# Interface edits in a nanobody against a DUF1934 domain-containing protein

The target was a DUF1934 domain-containing protein from unclassified Bacillota.

Target sequence: MEFVTDGRLYFRNGAAYVVYEESGVSGMPSGKTVLKVKDDTVRMRRAGGEVNAELYFERGKRFSSTYDTPYGSMGVEVLTNLVENGLDTETGSGKISINYDVSLEGLAEGKNQLTIDIL

Starting nanobody sequence: QVQLQESGGGLVQAGGSLRLSCAASGRTSSIKSMGWFRQAPGKEREFVAAVYFDFNATYYADSVKGRFTISRDNAKNTVFLQMNSLKPEDTAVYYCAGSRAPYRLRSVEDADYWGKGTQVTVSS

In silico complex, binder last:
Amino acid sequence: MEFVTDGRLYFRNGAAYVVYEESGVSGMPSGKTVLKVKDDTVRMRRAGGEVNAELYFERGKRFSSTYDTPYGSMGVEVLTNLVENGLDTETGSGKISINYDVSLEGLAEGKNQLTIDIL
Amino acid sequence: QVQLQESGGGLVQAGGSLRLSCAASGRTSSIKSMGWFRQAPGKEREFVAAVYFDFNATYYADSVKGRFTISRDNAKNTVFLQMNSLKPEDTAVYYCAGSRAPYRLRSVEDADYWGKGTQVTVSS
């Protein structure tokens, strides 16, 4: 699935912050997403909408959190296979790619590739 | 109003394959998960498989895991159930179900929307 939106990029304390909003049009819950990108790690926080979540991605690491929805909270675990930080700090452009496995409540499973293109 | 329409059922020999489709129409933006249930004669409707849209995560009943694959098209209005290595005990009416809840479609009570069902018959 591809989603295109306007966002903000800024740099602070050795990290890049990518901030964007999603509408409900893409089938994703509306809300605000903040990515903190430092080296080859990404922390993602989604808030301000129907769904609230925080995820952390670092190659070879598991991260457990909760995924809060209007229908209750569920456990989420991600296992990061790869993070590629292709952001060029001089141009403010590039690609950030995250490949990860996800488990919901220890039962439902998924494999995901997230790519953020910053133009 | 949401309508779910199944297709792809039929008669197949044991060891064969079928692919079921479920097209959603109407106010589909409220659907956050879709899945398949089945009901054999004289039995209660049971969960088969679901896909949860937010992470495209899937979950399968133990009896079909490894043989069935649920998938979703890019437009998110259609889900598929690829059924391989079919057995006579897979014979049932298969129902498409949809839910507004992003992770709860695992029991009959979780479904908000139902299709009319499609018959799958596996002969030996």
């Amino acid at each position: 699935m591809e989603f295109v939106t306007d966002g903000r990029l800024y740099f602070r304390n050795g990290a890049a912050y990518v901030v964007y909003e999603e509408s409900g049009v893409s089938g994703m819950p509306s809300g605000k997403t903040v990515l903190k990108v430092k080296d080859d790690t990404v922390r993602m926080r989604r808030a301000g909408g129907e769904v609230n979540a925080e995820l952390y991605f670092e190659r070879g690491k598991r991260f457990s959190s909760t995924y809060d929805t209007p229908y209750g909270s569920m456990g989420v675990e991600v296992l990061t296979n790869l993070v590629e930080n292709g952001l060029d700090t001089e141009t403010g452009s590039g690609k950030i790619s995250i490949n990860y496995d996800v488990s919901l409540e220890g039962l439902a499973e998924g494999k995901n590739q997230l790519t953020i293109d910053i133009l | 109003q949401v309508q779910l329409q199944e297709s792809g059922g039929g008669l197949v020999q044991a060891g064969g394959s079928l692919r079921l489709s479920c097209a959603a129409s109407g106010r589909t933006s409220s659907i956050k998960s879709m899945g398949w249930f089945r009901q054999a004669p004289g039995k209660e409707r049971e969960f088969v498989a679901a896909v949860y849209f937010d992470f495209n995560a899937t979950y399968y009943a133990d009896s079909v895991k490894g043989r069935f694959t649920i998938s979703r098209d890019n437009a998110k209005n259609t889900v598929f159930l690829q059924m391989n290595s079919l057995k006579p005990e897979d014979t049932a009416v298969y129902y498409c179900a949809g839910s507004r809840a992003p992770y709860r479609l695992r029991s009959v009570e979780d479904a908000d929307y139902w299709g009319k069902g499609t018959q799958v018959t596996v002969s030996s």

All structures and binding effects were computed, not measured.

## The CDR2 and CDR3 contacts

The first mutant combined N56T, R100Y and Y103R. Binder Asn56 had grazed the target, Arg100 had rested on target Tyr71, and Tyr103 had touched target Met74 and hydrogen-bonded to the Ser73 backbone. The mutant was predicted to engage the target far less strongly than its parent, the starting design. The binder shifted and both new CDR3 residues made only marginal contact, suggesting a loss of packing around target Tyr71 and Met74.

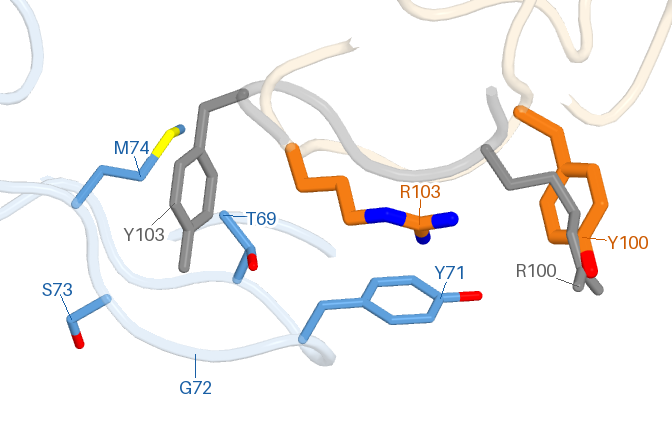
Y103R and R100Y near target Tyr71 and Met74, with old side chains gray, new ones orange and target residues blue. These views use one predicted model apiece and draw its polar contacts as dashes; a bond that most other predictions lack is treated as absent in the text.

F55P and A57L altered a ring lying against target Leu55, Tyr67, Val102 and Leu104, and an alanine touching target Leu104, Ala108 and Glu109. The pair was classed as sharply lowering predicted affinity. No reliable pose emerged; proline may have distorted the backbone, or leucine crowded a tight space.

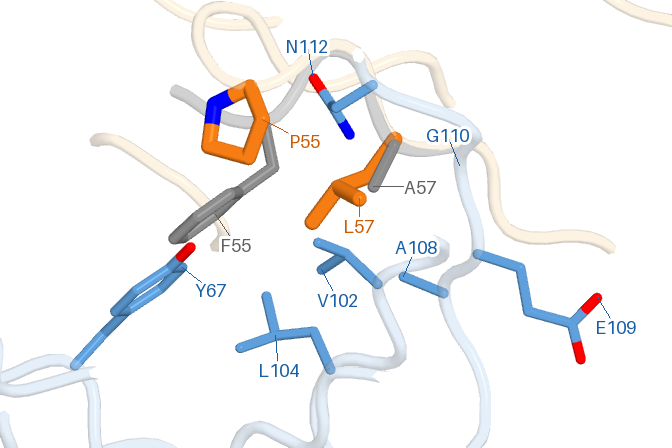
F55P and A57L near target Tyr67, Leu104 and Ala108.

Y103E replaced the tyrosine on target Met74, and R106A removed an arginine that brushed target Leu107. Against the parent, the mutant lost heavily on modelled affinity. It could not be placed with confidence, possibly because a charge suits the surface around target Met74 poorly.

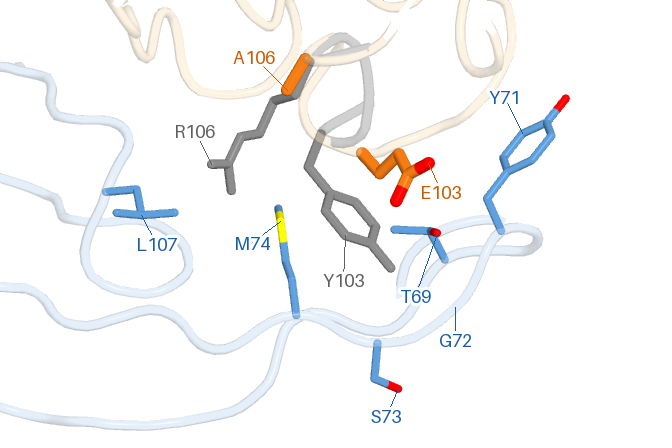
Y103E and R106A overlaid on the parent's pose, near target Met74 and Leu107.

T58I, R104I and R106Y changed residues that had, respectively, hydrogen-bonded to the target Glu109 backbone, leaned on target Tyr71 and grazed target Leu107. This mutant was expected to bind much less strongly than the parent. Its pose was uncertain, so contacts offered no explanation.

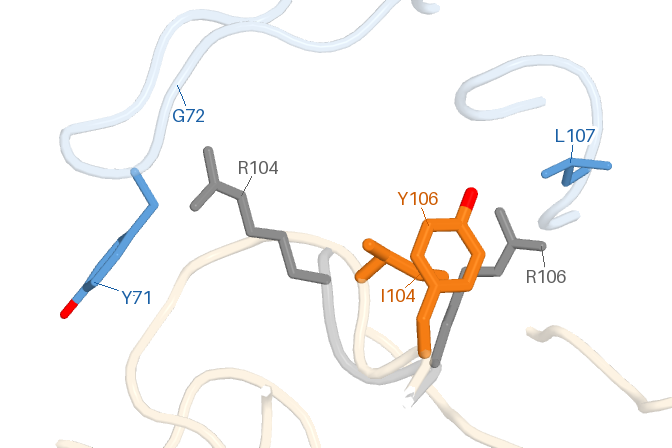
R106Y and R104I overlaid on the parent's pose, near target Tyr71 and Leu107.

T58K replaced the same threonine, bonded to target Glu109 through both backbone and hydroxyl, while A101N replaced an alanine on target Tyr71. The pair was computed to be affinity-enhancing and became the parent. Binder Lys58 kept the backbone bond, and Asn101 stayed on the tyrosine. Binder Asp54 traded target Tyr67 for a salt bridge to Arg46, and binder Lys32 and Phe53 reached target Gly27, so the benefit may have been indirect.

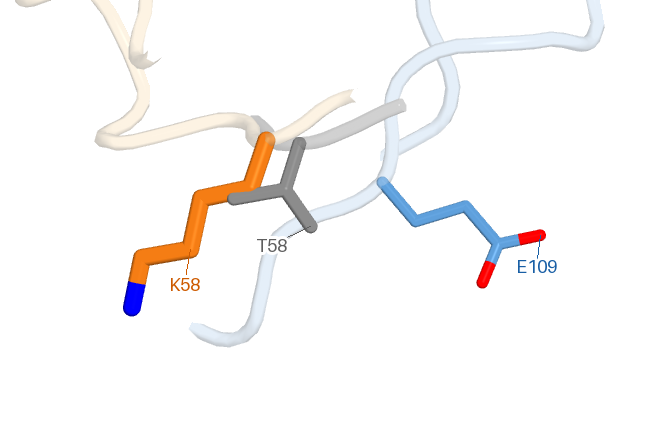
T58K beside target Glu109.

## CDR1 and the neighbouring loops

K32Y replaced a lysine that touched target Gly27 and paired with Glu50, while Y103L replaced a tyrosine now against target Val51, Thr69 and Met74. The mutant roughly tied with the parent on predicted affinity and was not kept. Binder Tyr32 hydrogen-bonded to target Glu50, and binder Leu103 still covered target Thr69 and Met74, apparently exchanging comparable interactions.

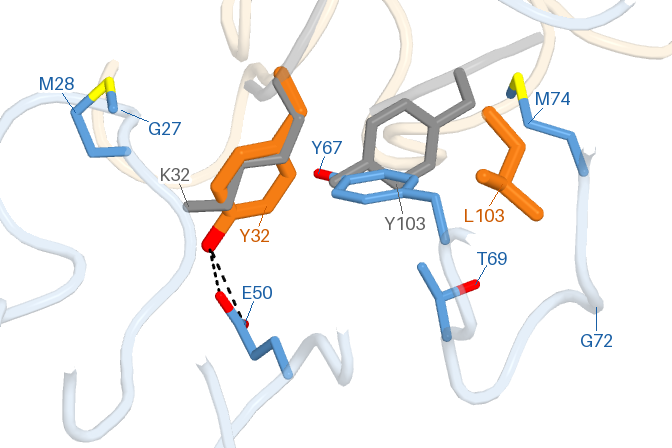
Y103L and K32Y with target Gly27, Glu50, Thr69 and Met74.

N56G and P102T changed an asparagine skimming target Glu109, Gly110 and Asn112, and a proline resting on target Tyr71. The mutant was modelled as engaging less strongly than the parent. Binder Thr102 lost the tyrosine contact, and either edit may have made its loop more flexible and costlier to order.

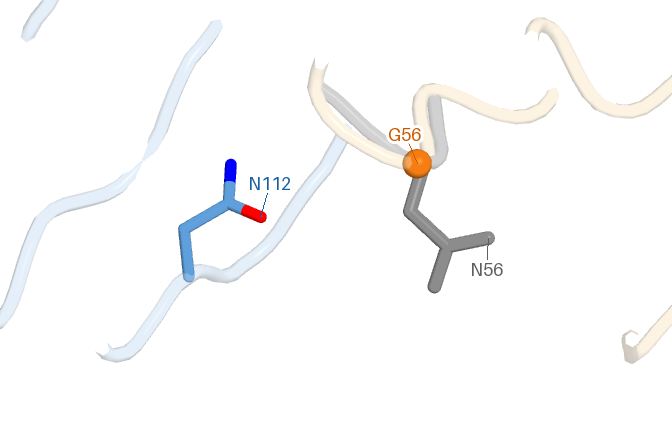
N56G beside target Asn112.

K32Y, at the contact with target Gly27 and Glu50, was next paired with Y52I, which replaced a ring on target Ala108. The pair was predicted to be affinity-lowering. Binder Tyr32 again bonded to target Glu50, but binder Ile52 met target Leu104 instead of Ala108, and binder Tyr59 left target Leu107. Looser packing along that strand may have been responsible.

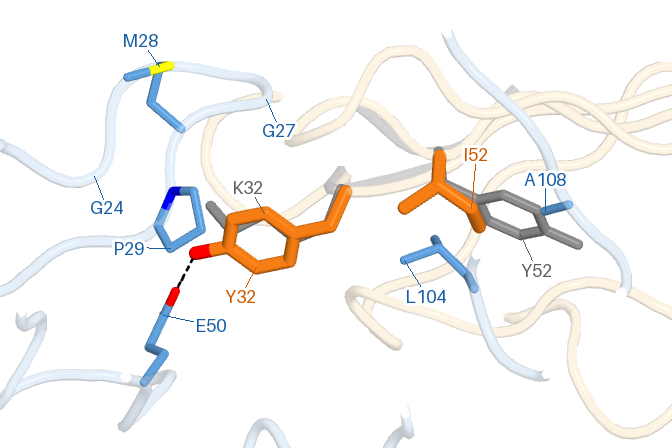
K32Y and Y52I with target Gly27, Glu50, Leu104 and Ala108.

## The hydrophobic surface around target Val102 and Met74

D54E, F55W and Y59K came together. Binder Asp54 had contacted target Pro29 and Arg46, binder Phe55 had filled the patch around target Val102, and binder Tyr59 had covered target Leu107 and Ala108. Against the parent, the mutant lost by a wide margin on computed affinity. Binder Glu54 lacked the salt bridge and Trp55 missed target Leu55, although binder Lys59 kept its neighbours. Similar chemistry in a larger side chain may not have fitted at 54 or 55.

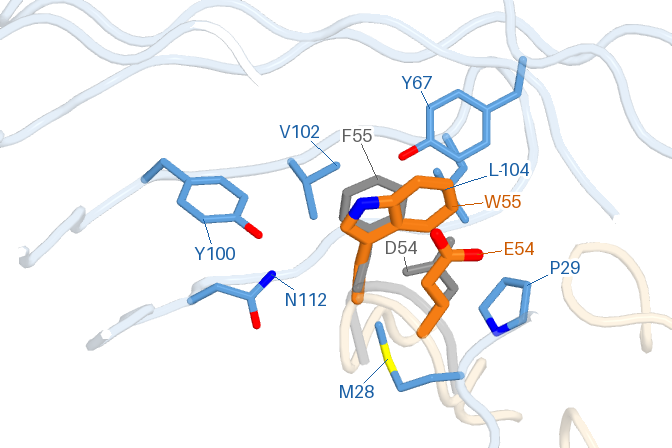
F55W and D54E near target Pro29, Tyr67 and Val102.

F55Q replaced the same phenylalanine, and Y103F removed the hydroxyl from the ring on target Val51, Thr69 and Met74. The mutant was predicted to bind less strongly than the parent. Binder Phe103 extended its packing, while Gln55 hydrogen-bonded to target Tyr67, Tyr100 and Asn112 but left Leu55, Val76 and Leu104. The polar bonds probably did not repay the lost hydrophobic burial.

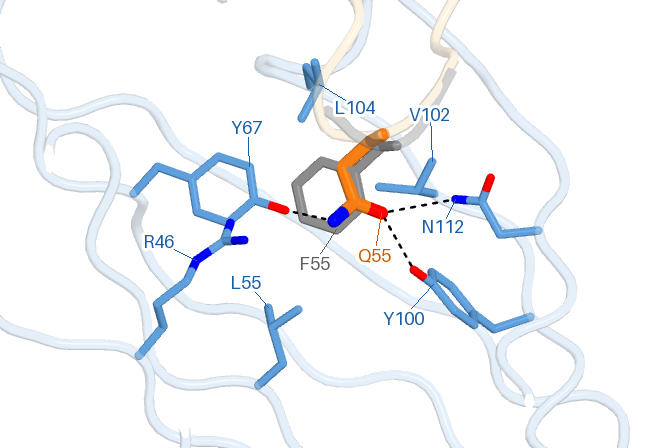
F55Q among target Tyr67, Tyr100, Val102 and Asn112.

K32Y and Y103L, at the contacts with target Glu50 and Met74, returned alongside R104L, whose arginine had no stable partner in this parent. The mutant was classed as enhancing predicted affinity and was carried forward. Binder Tyr32 and Leu103 kept those partners, while binder Leu104 settled against target Met74, Leu104, Glu105 and Ala108. Because the first two edits alone had tied, R104L appeared decisive in this background, likely by burying more nonpolar surface.

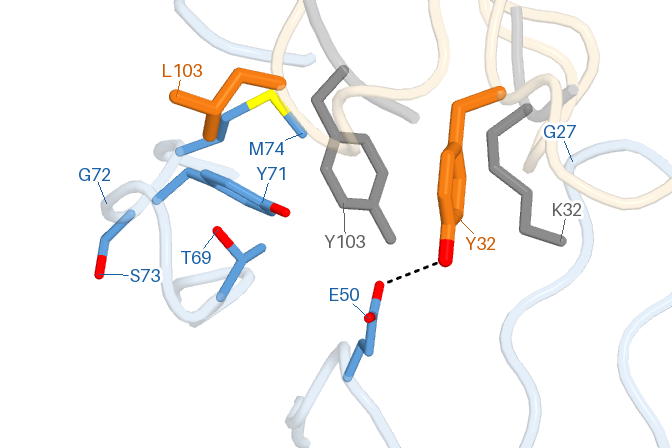
Y103L and K32Y with target Gly27, Glu50, Tyr71 and Met74.

L104F enlarged that newly seated leucine, and D54T replaced the aspartate contacting target Pro29, Arg46 and Tyr67. The mutant lost to the parent on modelled affinity. Binder Phe104 added target Leu107, but binder Thr54 could not form the salt bridge, and contacts with target Gly27 disappeared. These losses plausibly outweighed the extra packing.

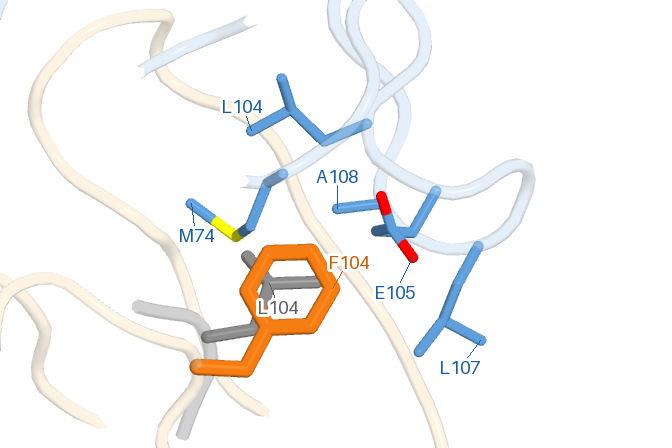
L104F against target Met74, Leu104 and Leu107.

F55H and N56H replaced the ring on the target Val102 patch and the asparagine grazing target Asn112. The mutant was expected to engage far less strongly than the parent. No dependable pose was found, though histidine may have been too polar for the patch.

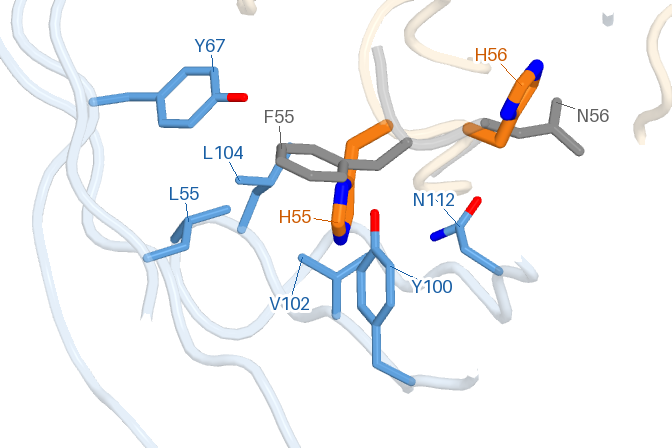
F55H and N56H overlaid on the parent's pose, near target Tyr67, Val102 and Asn112.

## The target's Gly27 loop and Ala108 strand

T28P replaced a threonine whose backbone bonded to target Ser26, and Y52I replaced a tyrosine now on target Met74 and Leu104. The pair was computed to be affinity-enhancing and became the parent. Binder Pro28 made no lasting contact and Ile52 retained target Met74, while binder Tyr32 gained target Pro29 and binder Ala57 regained target Leu104. Proline may have stiffened CDR1, or isoleucine suited the remodelled CDR3. Y52I had earlier appeared in a losing pair, and neither edit was isolated.

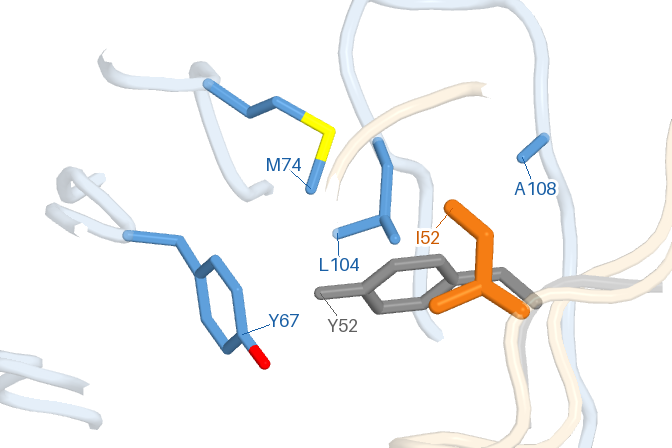
Y52I near target Tyr67, Met74 and Leu104.

A57K and Y59L changed the alanine against target Leu104, Ala108 and Glu109 and the tyrosine over target Leu107 and Ala108. Against the parent, the mutant lost heavily on predicted affinity. Its placement was unreliable, as with the mutant carrying A57L, suggesting little room at binder position 57.

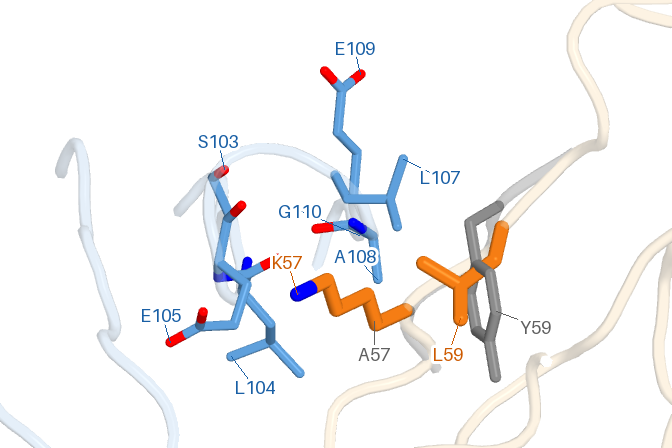
A57K and Y59L overlaid on the parent's pose, near target Leu104, Leu107 and Ala108.

S29Y, Y32H and F55I altered a serine grazing target Gly24 and Gly27, a tyrosine spanning target Gly27 to Pro29 and bonded to Glu50, and the phenylalanine on the target Val102 patch. The mutant was modelled as binding much less strongly than the parent. Binder Tyr29 reached target Val25 and Ser26, but binder His32 only brushed target Glu50 and binder Ile55 missed target Leu55. The smaller side chains probably left both sites underfilled.

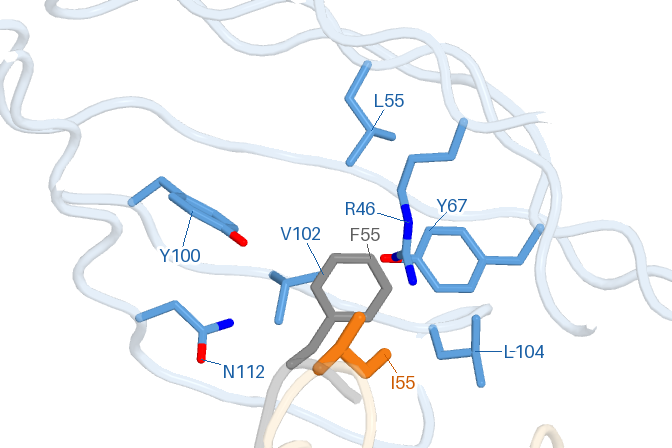
F55I among target Leu55, Tyr67, Val102 and Leu104.

## The complete interface

The best design carried T28P, K32Y, Y52I, T58K, A101N, Y103L and R104L. Its interface was confidently modelled, and its predicted binding was far better than that of the starting design.

Final sequence: QVQLQESGGGLVQAGGSLRLSCAASGRPSSIYSMGWFRQAPGKEREFVAAVIFDFNAKYYADSVKGRFTISRDNAKNTVFLQMNSLKPEDTAVYYCAGSRNPLLLRSVEDADYWGKGTQVTVSS

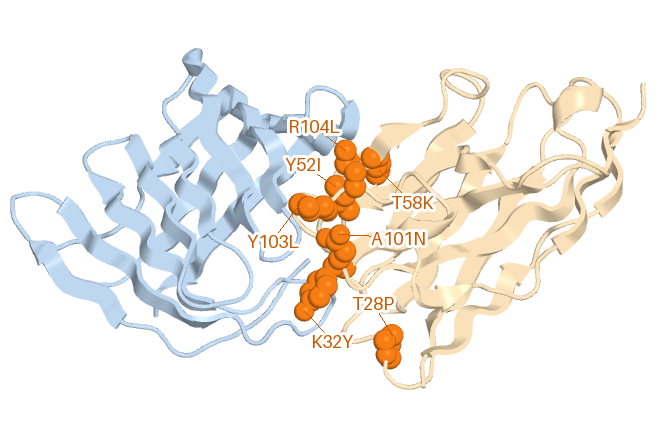
The final complex, with the target pale blue, the binder pale orange and side chains differing from the start as orange spheres.

The predictions favored a binder anchored by CDR2: Phe55 on the hydrophobic patch, Asp54 opposite target Arg46, a small residue at 57, a backbone bond from 58 to target Glu109, and tyrosine at 59. In CDR3 they favored proline at 102 against target Tyr71 and leucines at 103 and 104 around target Met74, with the clearest evidence at 104. Binder position 32 accepted lysine or tyrosine facing target Glu50. Although edits were always combined, the predictions argued against replacing binder Phe55 or Asp54, enlarging position 57, or placing a charge at 103.